# Substitutions in a helical minibinder against an RlpA-like protein

The target was an RlpA-like double-psi beta-barrel domain-containing protein from the fungal order Diaporthales. Its site consisted mostly of loops around a short helix.

Target sequence: MKSALAFFSSAILALTATATPHKRATYDGHLTPIGEVPGAYTACGQEYEADSMYVAVNPILLPPDCSPKTITINCPTGAVTGQVLDKCMRCGSDHIDVSSAVYVACGGTKGGIDPINNITWSF

Starting binder, 65 residues: MTKEEKFELMEENFKTASKDPKMFKDWAETVKEMFEIIDGMSEEDKEVYLEMKEKYGEKIAKRLQ

Folding the sequences together gives this model.
Amino acid sequence: MKSALAFFSSAILALTATATPHKRATYDGHLTPIGEVPGAYTACGQEYEADSMYVAVNPILLPPDCSPKTITINCPTGAVTGQVLDKCMRCGSDHIDVSSAVYVACGGTKGGIDPINNITWSF
Amino acid sequence: MTKEEKFELMEENFKTASKDPKMFKDWAETVKEMFEIIDGMSEEDKEVYLEMKEKYGEKIAKRLQ
Repeated sequence: MKSALAFFSSAILALTATATPHKRATYDGHLTPIGEVPGAYTACGQEYEADSMYVAVNPILLPPDCSPKTITINCPTGAVTGQVLDKCMRCGSDHIDVSSAVYVACGGTKGGIDPINNITWSF
Repeated sequence: MTKEEKFELMEENFKTASKDPKMFKDWAETVKEMFEIIDGMSEEDKEVYLEMKEKYGEKIAKRLQ
């Protein structure tokens, strides 16, 4: 006789499961290689090394306390993951600047300077 | 990245940086430098970052004092 109350919960669940908007944090643009600078450090204090998977972003995107922030880049070669640890003053919303190791992993030529265009990334 | 997302991150960063005077100084100087190079950005970014400079510029300057 009180079974109608049980279906009450199911109807609410269905509405909440499908109608909730999701913030999609997929960005598109291009990347450039930072290049090799002996003795260079990220804004967060890490030294650039040959295997460093560091990404420089517009200062708005870099946590001021350098709390962990990863980036996944959808490259021509597949997904490449890096650490957001540096700032790029000239980078706009559609541009990230990446360590040599990220650049090569993303399909760049070792030592090259050409941008890799038409990529996406998420944090 | 939407304009709203950029403003949300700026607000978050201001809050985070405000927890420590040295962190705030370093962050705020970087943001001020970014505001000085807006003219070199894309047209879409110029519009957003000029609005951001108008909203946050005085707040940042006051806190640096």

All structures were predicted, and each effect came from comparing modelled interfaces rather than from measurement.

Target P59, I60 and P64 formed a hydrophobic patch, flanked by D65, K87, M89 and S93. The binder's first helix covered I60 and P64, its second stretched from P64 to M89, and its third reached N58 and S93. Each step began from the best design so far, called the reference.

## Step 1: K6→I + T16→K + T30→S

With K6→I + T16→K + T30→S, predicted affinity decreased. Binder I6 lost the lysine's hydrogen bond to target S93, and K16 traded contact with target D65 for a bond to S67. Binder S30 still bonded to target K87 but no longer reached M89. Any of these changes could have contributed.

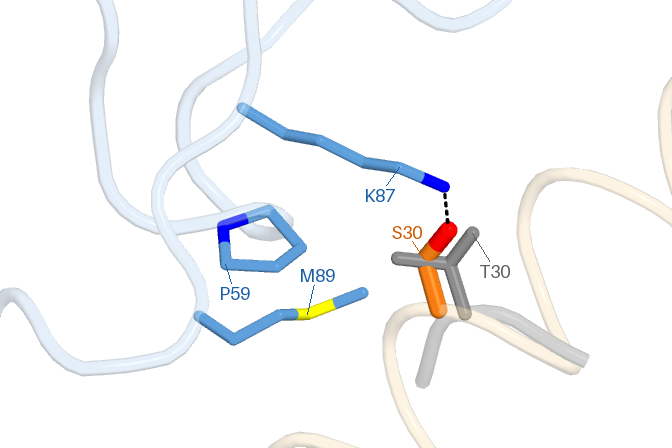
T30→S beside target P59, K87 and M89, with the old side chain gray, the new one orange and target residues blue. These views use one predicted model apiece and draw its polar contacts as dashes; a bond that most other predictions lack is treated as absent in the text.

## Step 2: N13→F + T30→V + I37→M

Computed binding went down sharply with N13→F + T30→V + I37→M. The binder could not be placed reliably. Its N13 had hydrogen-bonded to the backbone of target I60, and its T30 to target K87. Neither phenylalanine nor valine has a side chain capable of this, which may explain the loss.

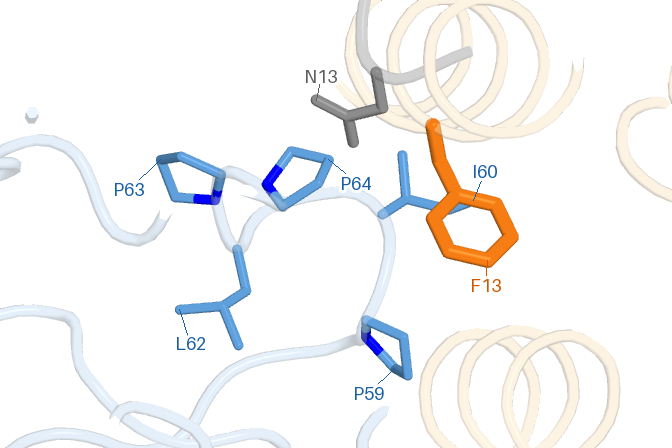
N13→F overlaid on the reference pose, near target I60 and P64.

## Step 3: M23→E + Y49→F

M23→E + Y49→F made the design far less likely to bind, by the model. No dependable arrangement emerged. Binder M23 had rested against target P64 and D65, where glutamate risked repulsion, while phenylalanine lacked the hydroxyl that had linked binder Y49 to target N58.

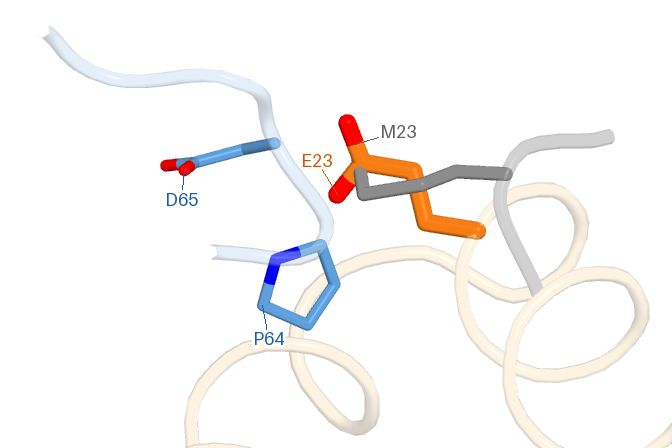
M23→E with target P64 and D65.

## Step 4: E8→L + W27→Y

The pair E8→L + W27→Y was expected to hurt badly, and left the binding geometry uncertain. Binder E8 had no consistent partner, whereas W27 had lain against target P64. A broad indole suits a proline ring, so the smaller tyrosine was the likelier cause, though it was not tested alone.

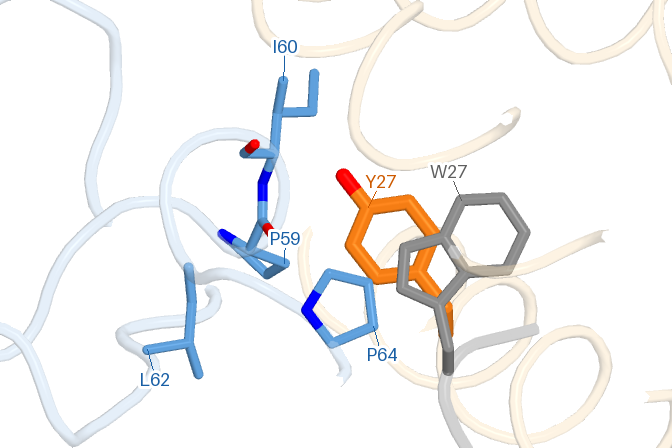
W27→Y superimposed on the reference pose, beside target P59 and P64.

## Step 5: N13→S

On its own, N13→S decreased predicted affinity. Serine kept both the hydrogen bond to the target's I60 backbone and the contact with P64, so those contacts did not explain the decline. Perhaps the longer amide fitted the space better.

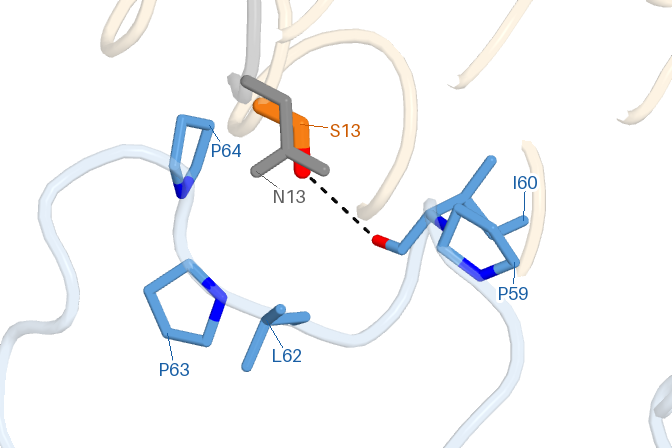
N13→S near target I60, L62 and P64.

## Step 6: E5→Y + A17→V + W27→L

A large fall in computed binding followed E5→Y + A17→V + W27→L. The model found no convincing placement. Binder E5 had only grazed the target, but A17 and W27 had both met target P64. Enlarging one and shrinking the other plausibly spoiled the fit around that proline.

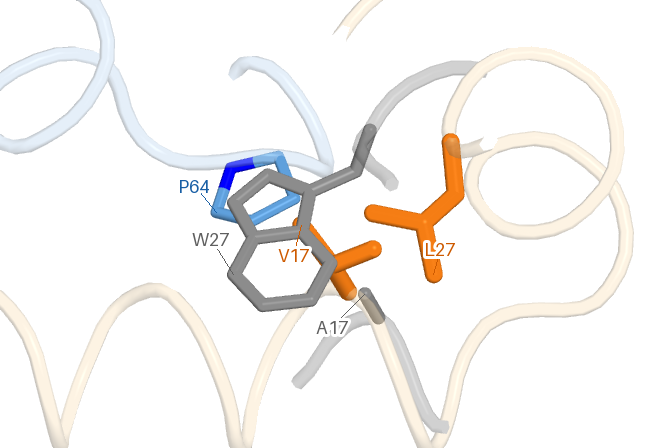
W27→L + A17→V laid over the reference pose at target P64.

## Step 7: T16→E

T16→E left the design less likely to bind, by the model. Glutamate preserved threonine's contact with target P64 but brought a negative charge close to D65, making repulsion a reasonable explanation.

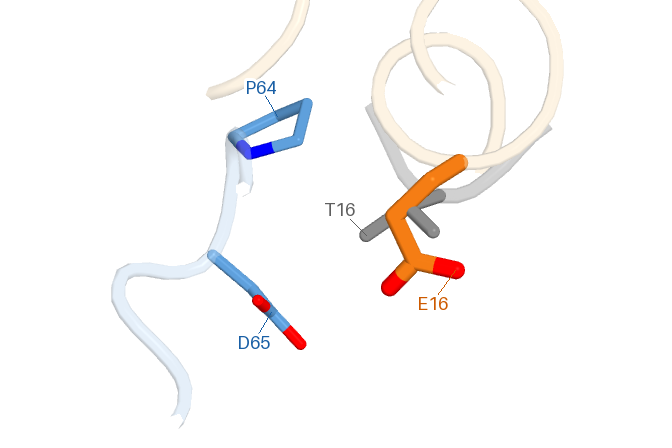
T16→E next to target P64 and D65.

## Step 8: E5→D + E8→Y + N13→K

Predicted affinity decreased steeply with E5→D + E8→Y + N13→K, and the binder's position became unclear. Its E5 and E8 had been peripheral. Suspicion therefore fell on position 13, where a long, charged lysine probably could not reproduce asparagine's close approach to the target backbone.

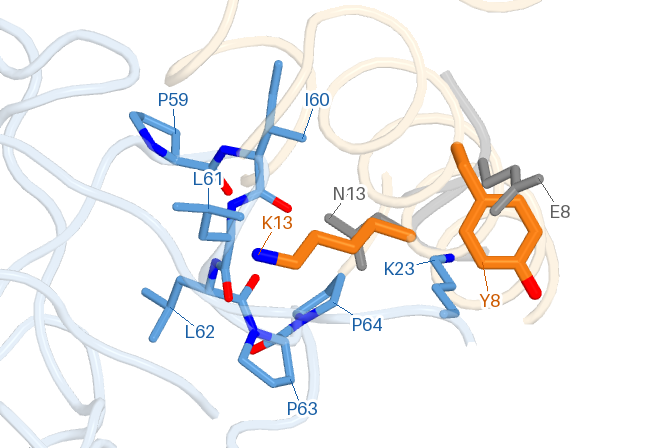
N13→K + E8→Y overlaid on the reference pose, with target K23, I60, L61 and P64.

## Step 9: N13→I + T16→K

Together, N13→I + T16→K were expected to hurt greatly. The complex was too uncertain to read new contacts from. Isoleucine could not supply the side-chain hydrogen bond to target I60, although replacing binder T16 beside target P64 may also have mattered.

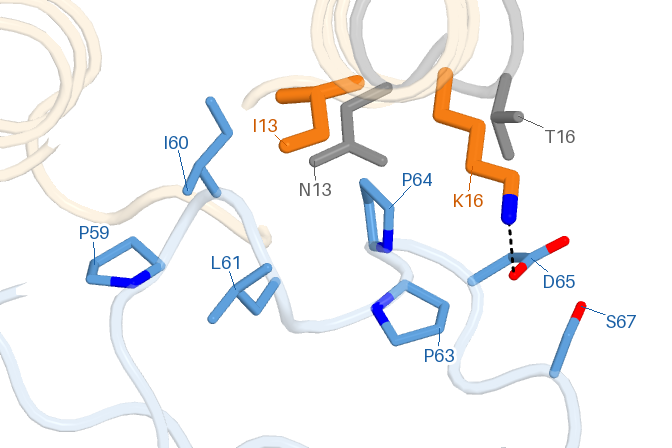
N13→I + T16→K with target I60, P64, D65 and S67.

## Step 10: D45→N

Computed binding went down with D45→N. The amide retained hydrogen bonding to target S93, touched G92 and replaced a like-charge approach to D94 with a hydrogen bond. These contacts looked favorable and did not account for the result.

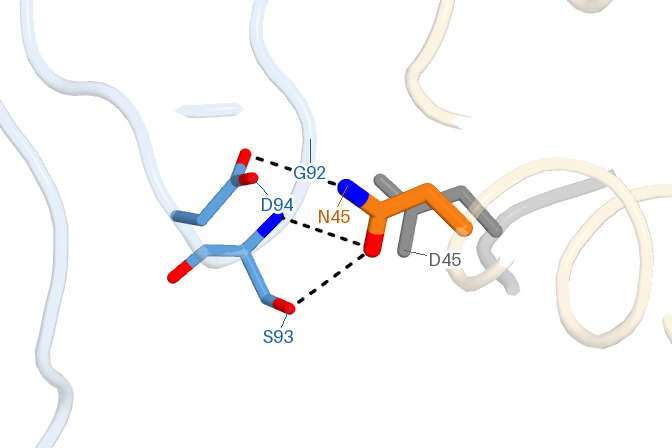
D45→N beside target G92, S93 and D94.

## Step 11: I37→M

I37→M increased predicted affinity, and this variant replaced the starting design as the reference. Isoleucine had contacted target M89, while the longer, flexible methionine also reached R90. Binder E33 and M41 gained contacts with target M89 and G92, respectively, suggesting better coverage of that loop. The loss in step 2 thus probably came from the accompanying substitutions.

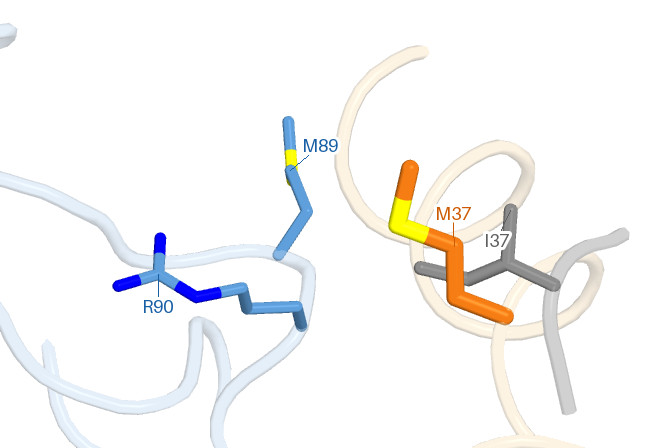
I37→M against target M89 and R90.

## Step 12: N13→I

By the model, N13→I alone made binding much less likely. The binder again lacked a trustworthy placement, so this substitution could have sufficed in step 9. Serine had kept the bond to the target's I60 backbone and cost less, suggesting that the position needed a compact hydrogen-bonding side chain.

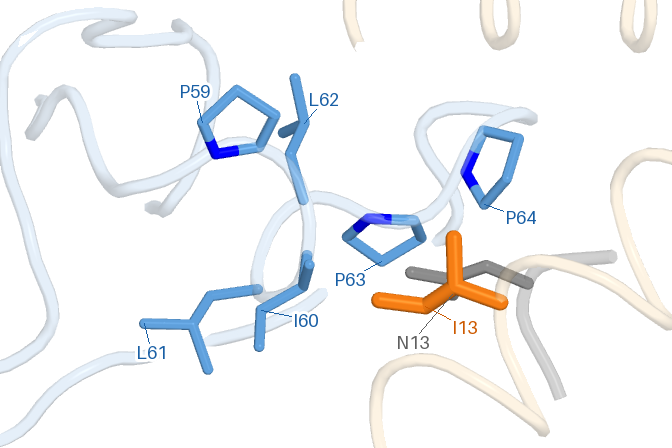
N13→I superimposed on the reference pose, near target I60 and P64.

## Step 13: K6→L + Y49→V

With K6→L + Y49→V, computed binding went up, and both were carried forward. Binder L6 lost the hydrogen bond to target S93 and only brushed I60. Binder V49 gave up tyrosine's contacts with target N58 and I60 without finding a steady replacement. The contacts offered no explanation for the gain.

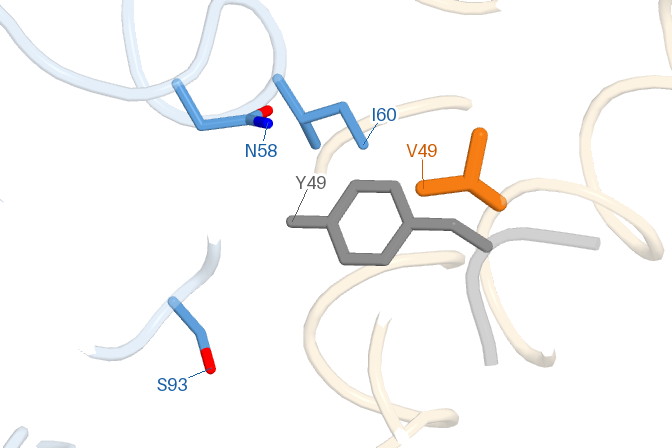
Y49→V with target N58, I60 and S93.

## Step 14: V31→I + M34→L + M52→I

The combination V31→I + M34→L + M52→I was expected to help and became the reference. Binder I31 came just within reach of target I60, L34 maintained contact with target P59 and I60, and binder I52 touched I60 more lightly than methionine had. Hydrophobic repacking may have been responsible, but no single substitution could be credited.

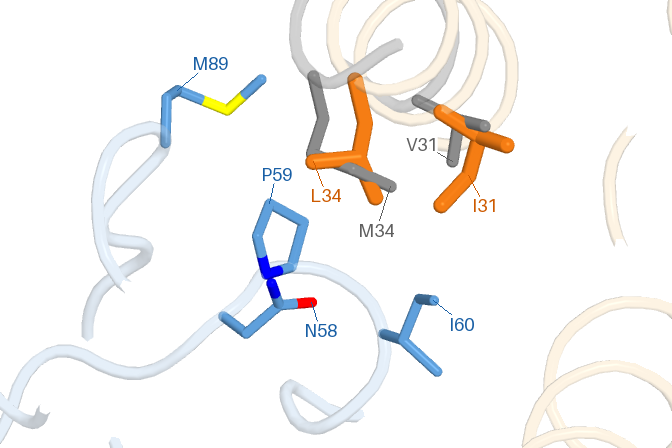
M34→L + V31→I around target P59 and I60.

## Step 15: T30→D + L34→M + V49→Y

Predicted affinity increased with T30→D + L34→M + V49→Y, and all were kept. Binder D30 lost threonine's contact with target P59 but turned the hydrogen bond to K87 into a salt bridge. The other substitutions restored starting residues: binder M34 still covered target P59 and I60, and binder Y49 regained target N58 and I60. Charge pairing and the recovered tyrosine contacts were both plausible contributors.

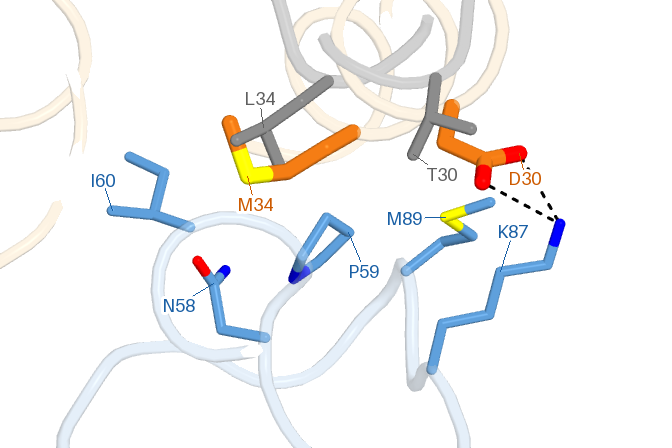
T30→D + L34→M near target P59, I60, K87 and M89.

## Step 16: D45→H

D45→H sent computed binding far down, so the reference stood. Histidine lay against target S93 and D94 but lost aspartate's hydrogen bonding to S93. Binder Y49 also switched its bond from target N58 to the S93 backbone. The bulkier ring apparently disturbed this polar network.

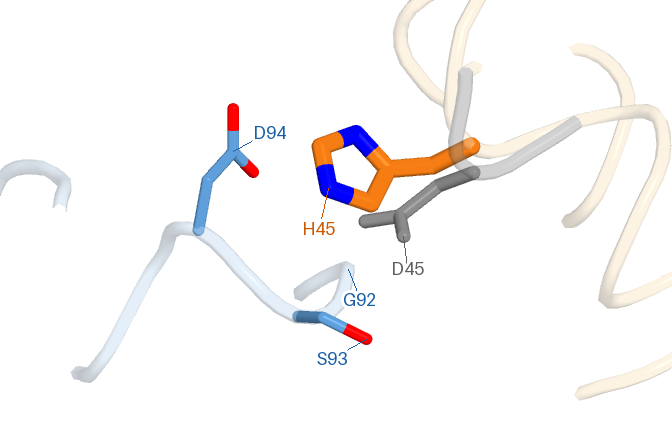
D45→H beside target G92, S93 and D94.

## The final design

The best design came from step 15, with a confidently modelled interface and predicted binding far better than at the start. It carried K6→L + T30→D + V31→I + I37→M + M52→I.

Final sequence: MTKEELFELMEENFKTASKDPKMFKDWAEDIKEMFEMIDGMSEEDKEVYLEIKEKYGEKIAKRLQ

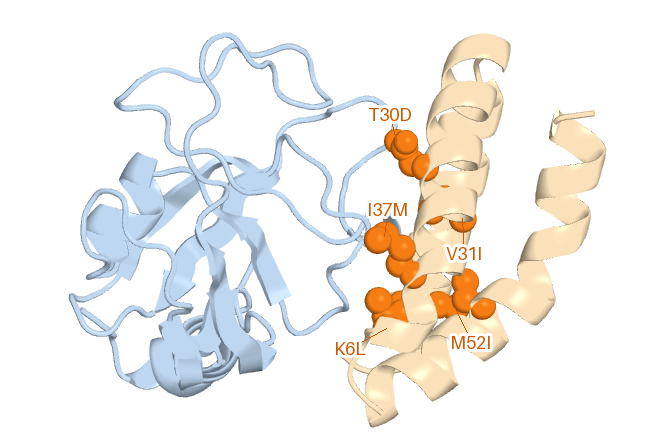
The final complex, with the target pale blue, the binder pale orange and side chains that differ from the start as orange spheres.

## What this target wanted

The predictions favored hydrophobic cover for target P59 and I60, supplied by binder M10, I31, M34 and I52, and a methionine at binder position 37 beside target M89 and R90. Around target P64 they favored keeping the binder's small A17, aromatic W27 and nonpolar M23, although these were only changed in combinations.

Among the binder's polar residues, the clearest preferences were N13 against the target's I60 backbone and D45 against its S93, where even conservative replacements lowered predicted affinity. An aspartate at 30 facing target K87 and a tyrosine at 49 facing target N58 were favored as part of a group, though the tyrosine was not indispensable.

The predictions argued against bulky or hydrophobic residues at binder position 13, histidine at 45, and negative charge near target D65, at binder position 16 and possibly 23.